# Reading a Designed Interface on a SpoU-Type Methyltransferase

## The target and its site

Our target is a bacterial protein with a SpoU-type tRNA/rRNA methyltransferase domain, and the chain shown may be one domain of a longer protein. Enzymes of this family add methyl groups to RNA.

Target sequence: MKSKLYWSHFADDPIKEQAYQQLERLPLVIVAHDIRSLYNVGALFRTAEGVLLEKIWLTGYTGRPPRKEISKTALGAEEMIPWEHTQTVAALLAELKKAGRTIYGLEYSTGSMAMDQLVLKFPAALVVGNEVDGLPQEVLTACDQVIHLPMRGAKTSLNVAVAFGAASYEFLRQWQTC

The binder is a minibinder of 68 residues, and this is the first working design.

Starting binder: MKGLSLDEQRRVQFRPFIQPMADIAAANPDDEEIVEYARSTMYESIKVFLPNEDPAEVAEEFKDVLEQ

Predicted complex (target, then binder):
């Protein structure tokens, strides 16, 4: 059941909505693990809709729709991108890997690779983590590759929504040039 | 993207990163916390994508495009 905001994106036109539903999605799912800020959760939805990826998994204590803070930043994207919640991120990552996805963890850590130096494999999953603590070791161990964004300045960390945005659009860029 | 002017390249490359934050700010003009979140996130995004550019000038260039 879709809201008035959802339909406004299609000018209340079912033909436009059906055409949207038929678009080929970027073969990427996002796993947002223990995200603290509901504003960041909503921003993740906006970016996910922008690249038109397949699905968002909200894991651990990440808040989920409906929440007014999510709605304020997602602006309806939470109705446009499929999402699910699970408490158990490890079981999810195992399922995604069994389904043939290459699992990428987004974190600047020992052994991580600059994302622009990798040929990304599809279908993929991208795991983003807590704004303060990053990804726990059990998640990093489950990743096929840990990647980071190349940083030219002195800072080595970014807001998770910004990092997710940059990473998601690199996945899109590479997929479109295959 | 090859053969596009710099302005056209910026519109294609960065609209998806800028427009969500501009949309968020425009939808919540009286909510200072959300507007600051959106502006801060937009400027940080511009710094990531255009590290040699002034974020304020880039944001200003995209305002008219975002109304289309």
């Amino acid at each position: 059941m879709k809201s008035k905001l959802y339909w406004s994106h299609f000018a209340d036109d079912p033909i436009k909505e059906q055409a949207y539903q038929q678009l080929e999605r970027l073969p990427l799912v996002i796993v947002a693990h223990d995200i603290r800020s509901l504003y960041n959760v909503g921003a993740l939805f906006r970016t996910a809709e922008g690249v038109l990826l397949e699905k968002i998994w909200l894991t651990g204590y990440t808040g989920r729709p409906p929440r007014k803070e999510i709605s304020k930043t997602a602006l309806g994207a939470e109705e446009m991108i499929p999402w699910e919640h699970t408490q158990t991120v490890a079981a999810l990552l195992a399922e995604l890997k069994k389904a043939g996805r290459t699992i990428y963890g987004l974190e600047y850590s020992t052994g991580s690779m600059a994302m622009d130096q990798l040929v990304l494999k599809f279908p993929a999953a991208l795991v983003v983590g807590n704004e303060v603590d990053g990804l726990p070791q059990e998640v990093l161990t489950a990743c096929d590759q840990v990647i980071h964004l190349p940083m030219r300045g002195a800072k080595t960390s970014l807001n998770v929504a910004v990092a997710f945005g940059a990473a998601s659009y690199e996945f899109l860029r590479q997929w479109q040039t295959c | 993207m090859k053969g596009l002017s710099l302005d056209e390249q910026r519109r294609v490359q960065f609209r998806p990163f800028i427009q969500p934050m501009a949309d968020i700010a425009a939808a919540n003009p009286d909510d200072e916390e959300i507007v600051e979140y959106a502006r801060s996130t937009m400027y940080e995004s511009i710094k990531v994508f255009l590290p040699n550019e002034d974020p304020a000038e880039v944001a200003e260039e995209f305002k008219d495009v975002l109304e289309q």

The site mixes two characters. Target helices supply Tyr39, Asn40, Ala43, Arg46, Lys72, Thr73, Val162, Ala166, Tyr169 and Arg173, among others. Target loops add Leu75, a stretch from Leu149 to Arg152, and Leu158 with Asn159. So there are greasy patches, and there is positive charge around them. On the binder, helix 1 and helix 2 lie against this surface, joined by a short loop.

The structures are computer models, and the binding effects are predictions scored from those modelled interfaces, not measurements.

## The connecting loop and the helices beside it

Problem: Take N28E/D31E, two changes in the binder's loop between helices 1 and 2. Up, down or flat: how is predicted binding affected?

Solution: Down, by prediction, so the working design stays as it was. Before the changes, Asn28 hydrogen-bonds to the backbone of the target's Lys72, and Asp31 forms a salt bridge with Lys72. Afterwards the model settles on no reliable placement for either glutamate. Glu31 keeps the negative charge, so charge alone doesn't explain the drop, and the two changes can't be separated.

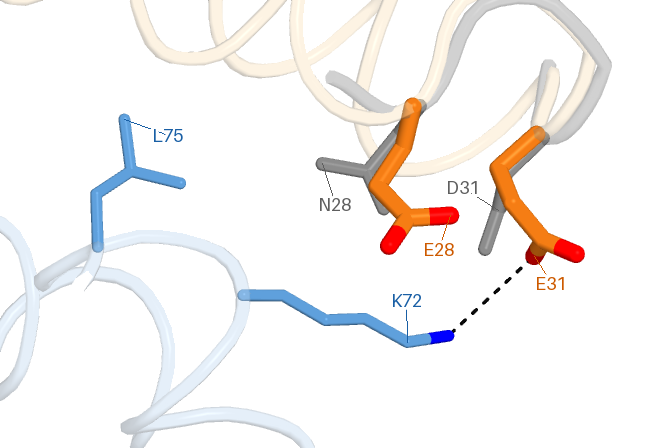
N28E/D31E in close-up, with the old binder side chains gray, the new ones orange, and the target's Lys72 and Leu75 blue. In every panel, a dashed line is a polar contact in that particular model; a bond that most other predictions lack is treated as absent in the text.

Problem: Now D23E/T41I, one change on helix 1 and one on helix 2. Is the pair expected to be affinity-enhancing or affinity-reducing?

Solution: Expected to be enhancing, and both changes are carried forward. Glu23 keeps the salt bridge that Asp23 has with the target's Arg46. Thr41 only grazes the target's Val162, while Ile41 packs against both Asn159 and Val162. Binder Tyr37 also gains contact with the target's Asn40. A greasy side chain plausibly suits Val162 better than threonine does, but the changes come together, so neither earns the credit alone.

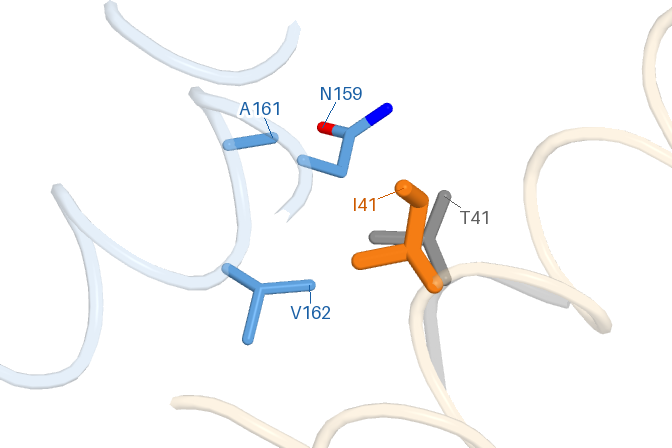
T41I in close-up, with the target's Asn159, Ala161 and Val162.

Problem: Consider P20L, in the middle of helix 1. Is it favourable or unfavourable for predicted binding?

Solution: Favourable, and by a large predicted margin; Leu20 joins the working design. Both proline and leucine pack on the target's Arg46. The new contacts appear nearby: binder Gln13 reaches the target's Arg173, and binder Ile24 now touches Arg46. Leucine's larger greasy side chain may help, though the contacts don't fully account for so big a gain.

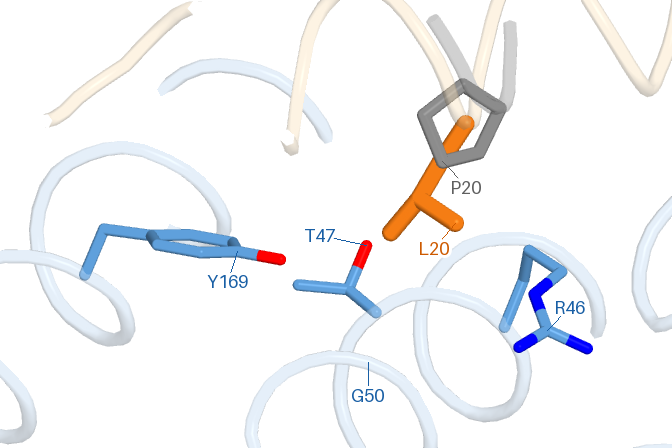
P20L in close-up, with the target's Arg46, Thr47, Gly50 and Tyr169.

## Helix 2, from its middle to its far end

Problem: Tyr37 sits on helix 2, facing the target. Would Y37L be a gain or a loss for predicted binding?

Solution: A loss, and a large one; Tyr37 stays. Tyr37 packs on the target's Tyr39, Asn40, Ala43 and Thr73, and hydrogen-bonds to Asn40 and to the backbone of Tyr39. Leu37 keeps only the packing on Tyr39. Binder Glu33 also loses its hydrogen bond to Tyr39. The likely reason is that leucine has neither the ring nor the hydroxyl group to replace these contacts.

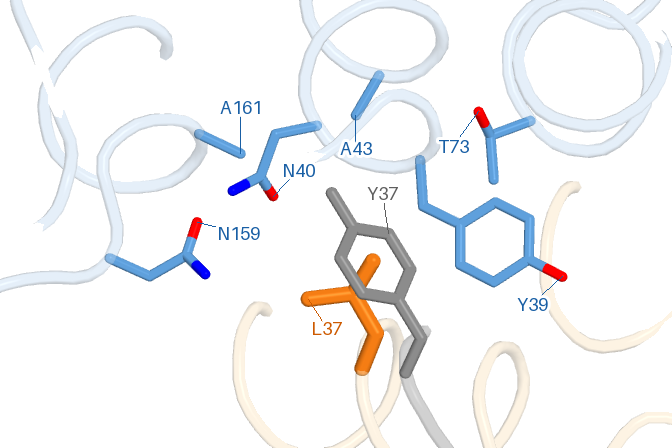
Y37L in close-up, with the target's Tyr39, Asn40, Ala43, Thr73, Asn159 and Ala161.

Problem: Further along helix 2 is Val48. Would V48Y leave the binder binding the target any differently from the working design?

Solution: Yes, more weakly, according to the prediction, so valine stays. This one should puzzle you. Val48 packs on the target's Leu158, whereas Tyr48 packs on Leu149, Pro150, Met151 and Leu158 and hydrogen-bonds to the backbone of Pro150. Yet binder Phe14 loses the target's Tyr169, and binder Phe49 loses Val162. Perhaps tyrosine's bulk gains its own contacts at its neighbours' expense.

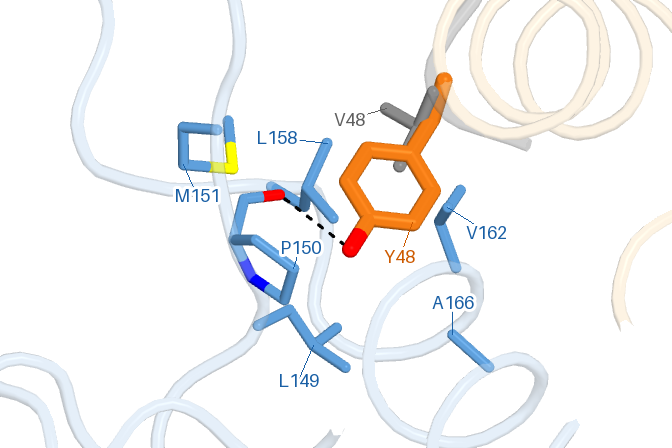
V48Y in close-up, with the target's Leu149, Pro150, Met151, Leu158, Val162 and Ala166.

Problem: Return to position 37 with a larger ring, and change the loop too: N28Y/Y37W. Is this design predicted to bind less well than the working design?

Solution: Yes, far less well, and neither change is kept. Trp37 still packs on the target's Tyr39, Asn40, Ala43 and Thr73, but the hydrogen bonds of Tyr37 are gone. Tyr28 packs on the target's Lys72 without Asn28's hydrogen bond to its backbone. Lost polar contacts are a plausible cause, though the blame can't be divided between the two.

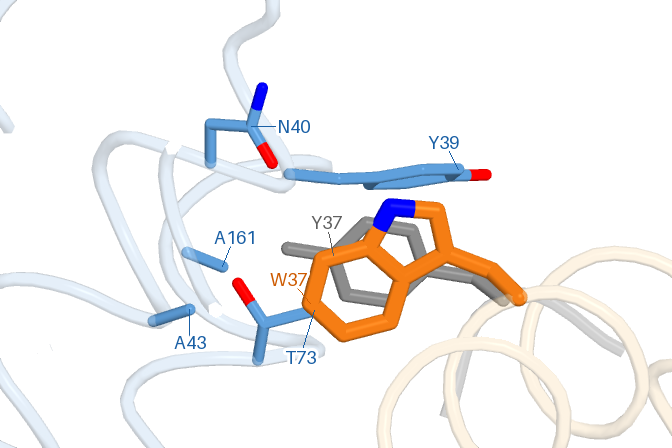
Y37W in close-up, with the target's Tyr39, Asn40, Ala43, Thr73 and Ala161.

Problem: Just past helix 2, in a loop, comes N52D. Up, down or flat?

Solution: Flat, as predicted, and Asn52 stays. Asn52 makes only slight contact with the target's Arg152, while Asp52 forms a salt bridge with it. Why no gain? Possibly the cost of taking two charged groups out of water cancels the benefit.

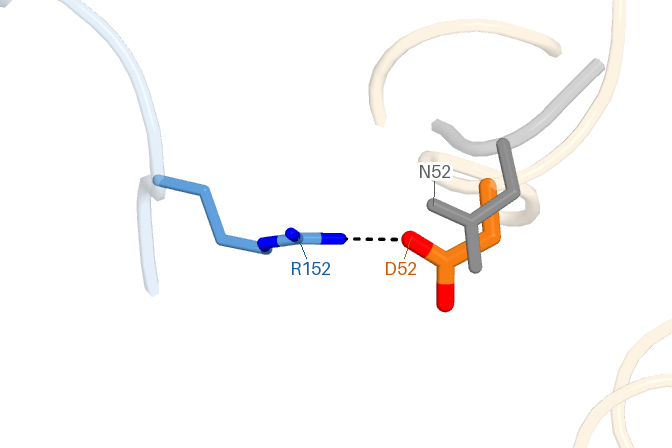
N52D in close-up, with the target's Arg152.

## The face of helix 1, and its neighbour on helix 2

Problem: Met21 is on helix 1, next to Leu20. Is M21E expected to be affinity-enhancing or affinity-reducing?

Solution: Expected to be reducing; methionine stays. Met21 lightly touches the target's Arg46 and Thr47, and Glu21 lightly touches Val162 instead. Around it, binder Phe14 loses Ala166, Pro16 loses Tyr169 and Ile24 loses Arg46. A charged group beside greasy Val162 is probably a poor match.

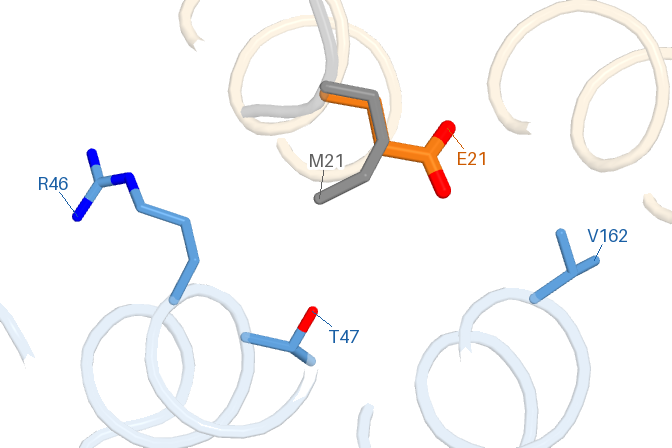
M21E in close-up, with the target's Arg46, Thr47 and Val162.

Problem: Ile24 lies further along helix 1. Leucine has the same atoms in a different arrangement, so is I24L favourable or unfavourable?

Solution: Unfavourable, with a large predicted drop, so isoleucine stays. Ile24 packs on the target's Arg46, Thr73 and Leu75; Leu24 keeps the last two and loses Arg46. Size and greasiness are matched, so the branching of the side chain may matter here. One lost contact hardly explains the whole fall.

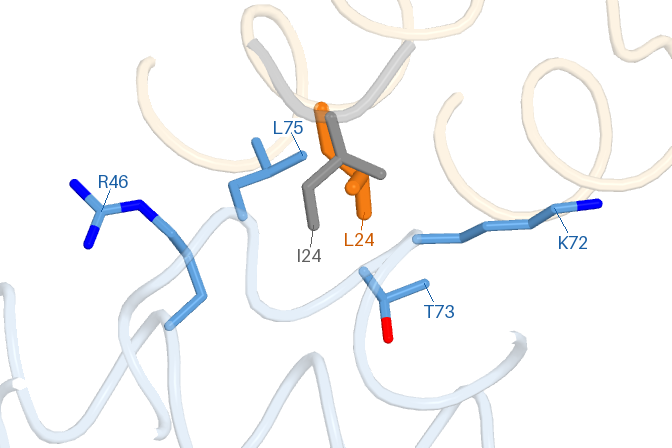
I24L in close-up, with the target's Arg46, Lys72, Thr73 and Leu75.

Problem: Try a polar side chain at the same place. Would I24Q be a gain or a loss?

Solution: A loss, by prediction, though not described as a large one; Ile24 stays again. Gln24 packs on the target's Thr73 and hydrogen-bonds to its backbone, but gives up Arg46 and Leu75. Both replacements lose the packing on Arg46, which may be the common fault. The contacts don't show why leucine fares worse than glutamine.

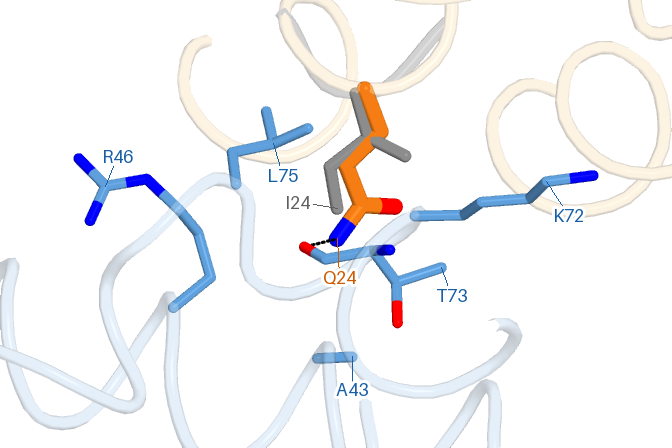
I24Q in close-up, with the target's Ala43, Arg46, Lys72, Thr73 and Leu75.

Problem: Next, F14W/I34R, with one change on each helix. Does it leave predicted binding any different from the working design?

Solution: Yes, much weaker, and neither change is kept. Phe14 packs on the target's Ala166 and Tyr169, which Trp14 only brushes. Ile34 packs on the target's Tyr39 and Lys72; Arg34 loses Tyr39, though it packs on Lys72 and hydrogen-bonds to its backbone. Placing positive arginine beside positive lysine is a likely handicap, but the two changes are not tested apart.

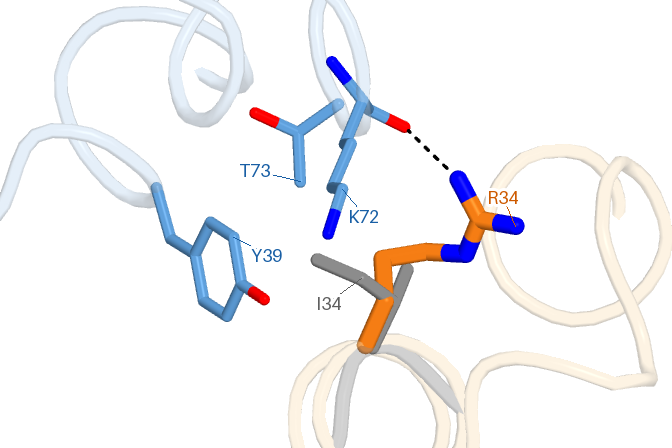
I34R in close-up, with the target's Tyr39, Lys72 and Thr73.

## The start of helix 1 and the far end of helix 2

Problem: Pro16 lies towards the start of helix 1. Does P16Q bind the target less well than the working design?

Solution: No, it is predicted to bind better, and Gln16 is carried forward. Proline and glutamine both pack on the target's Tyr169. Elsewhere there is a trade. Binder Leu6 and Gln9 now pack on the target's Arg173, and Gln9 hydrogen-bonds to it; binder Gln13 loses a hydrogen bond to Glu170, and Phe14 loses Ala166 and Tyr169. The new contacts at Arg173 presumably outweigh the losses.

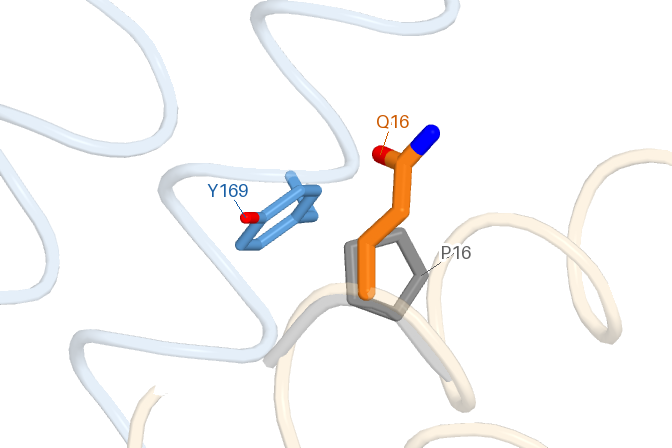
P16Q in close-up, with the target's Tyr169.

Problem: One turn back on helix 1 is Gln13. With Q13L, does predicted binding go up, down or stay flat?

Solution: Flat, so glutamine stays. Gln13 packs on the target's Tyr169 and Arg173 and hydrogen-bonds to the backbone of Tyr169. Leu13 keeps the packing and loses the hydrogen bond. Leucine's greasier contact may make up for it.

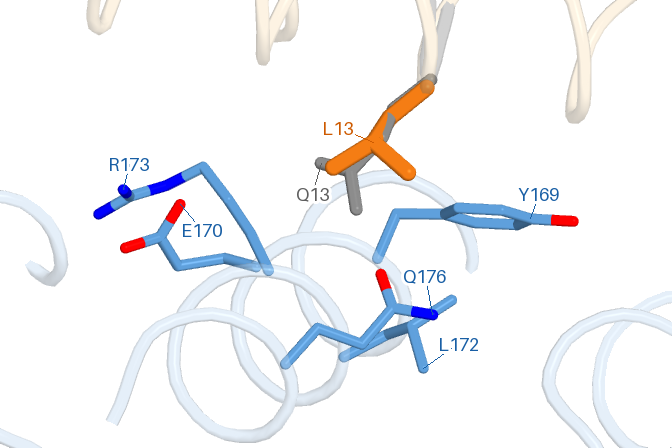
Q13L in close-up, with the target's Tyr169, Glu170, Leu172, Arg173 and Gln176.

Problem: L6Y/V48M changes the start of helix 1 and the far end of helix 2. Is it expected to enhance affinity or reduce it?

Solution: Expected to reduce it, by a large margin; both originals stay. Tyr6 still packs on the target's Arg173, as Leu6 does. Val48 now packs on the target's Leu149, Met151, Leu158 and Ala166, while Met48 packs on Met151, Lys155 and Leu158. Some neighbouring contacts are lost and others gained, so the contacts don't explain the size of the drop, or which change causes it.

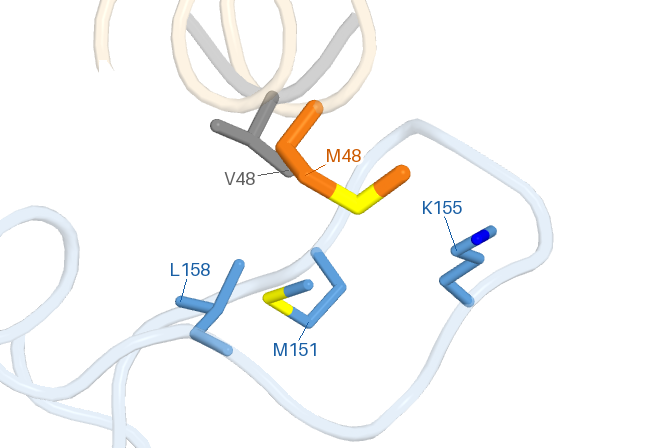
V48M in close-up, with the old binder laid onto the new pose and the target's Met151, Lys155 and Leu158.

Problem: Beside Val48 is Lys47. Is K47P favourable or unfavourable for binding?

Solution: Neither; it looks neutral in the prediction, and lysine stays. Lys47 lightly touches several target residues between Pro150 and Leu158, and Pro47 has no lasting contact. Binder Val48 gains Val162. Lys47 probably contributes little, since it sits near the target's positive Arg152 and Lys155.

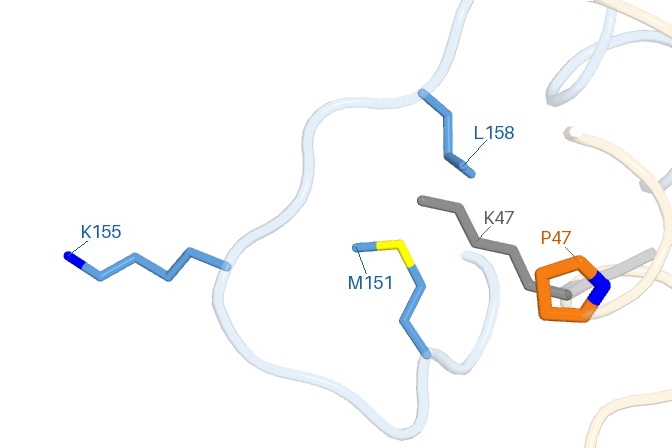
K47P in close-up, with the target's Met151, Lys155 and Leu158.

## The whole complex

The best design overall is the start plus D23E/T41I, P20L and P16Q, and it is predicted to bind far better than the start.

Final binder: MKGLSLDEQRRVQFRQFIQLMAEIAAANPDDEEIVEYARSIMYESIKVFLPNEDPAEVAEEFKDVLEQ

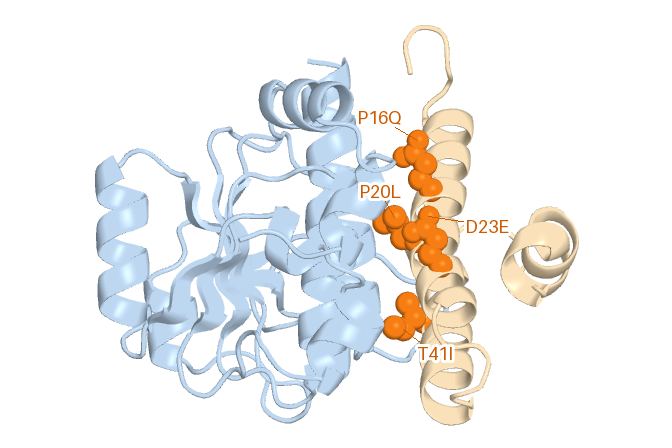
The whole final complex, with the target pale blue, the binder pale orange, and the side chains that differ from the start shown as orange spheres.

## What this target wants from a binder

The predictions favor a greasy helix 1 face: leucine at 20 and isoleucine at 24, where neither leucine nor glutamine serves. They disfavor glutamate at 21. Glutamine does better than proline at 16, while 13 accepts glutamine or leucine.

On helix 2, they favor tyrosine at 37, with both its ring and its hydrogen bonds near the target's Tyr39 and Asn40; tryptophan fails there only in company with another change. Compact valine is favored at 48 over tyrosine, and perhaps over methionine. Isoleucine at 41 looks helpful beside Val162, though it arrives together with D23E.

Around the target's Lys72, keeping Asn28, Asp31 and Ile34 looks prudent, but every test of them is a paired one. The same doubt covers Leu6 and Phe14. Positions 47 and 52 appear tolerant, and the new salt bridge at 52 brings no predicted gain.

The broader lesson is to count what the neighbours lose as well as what the new side chain touches.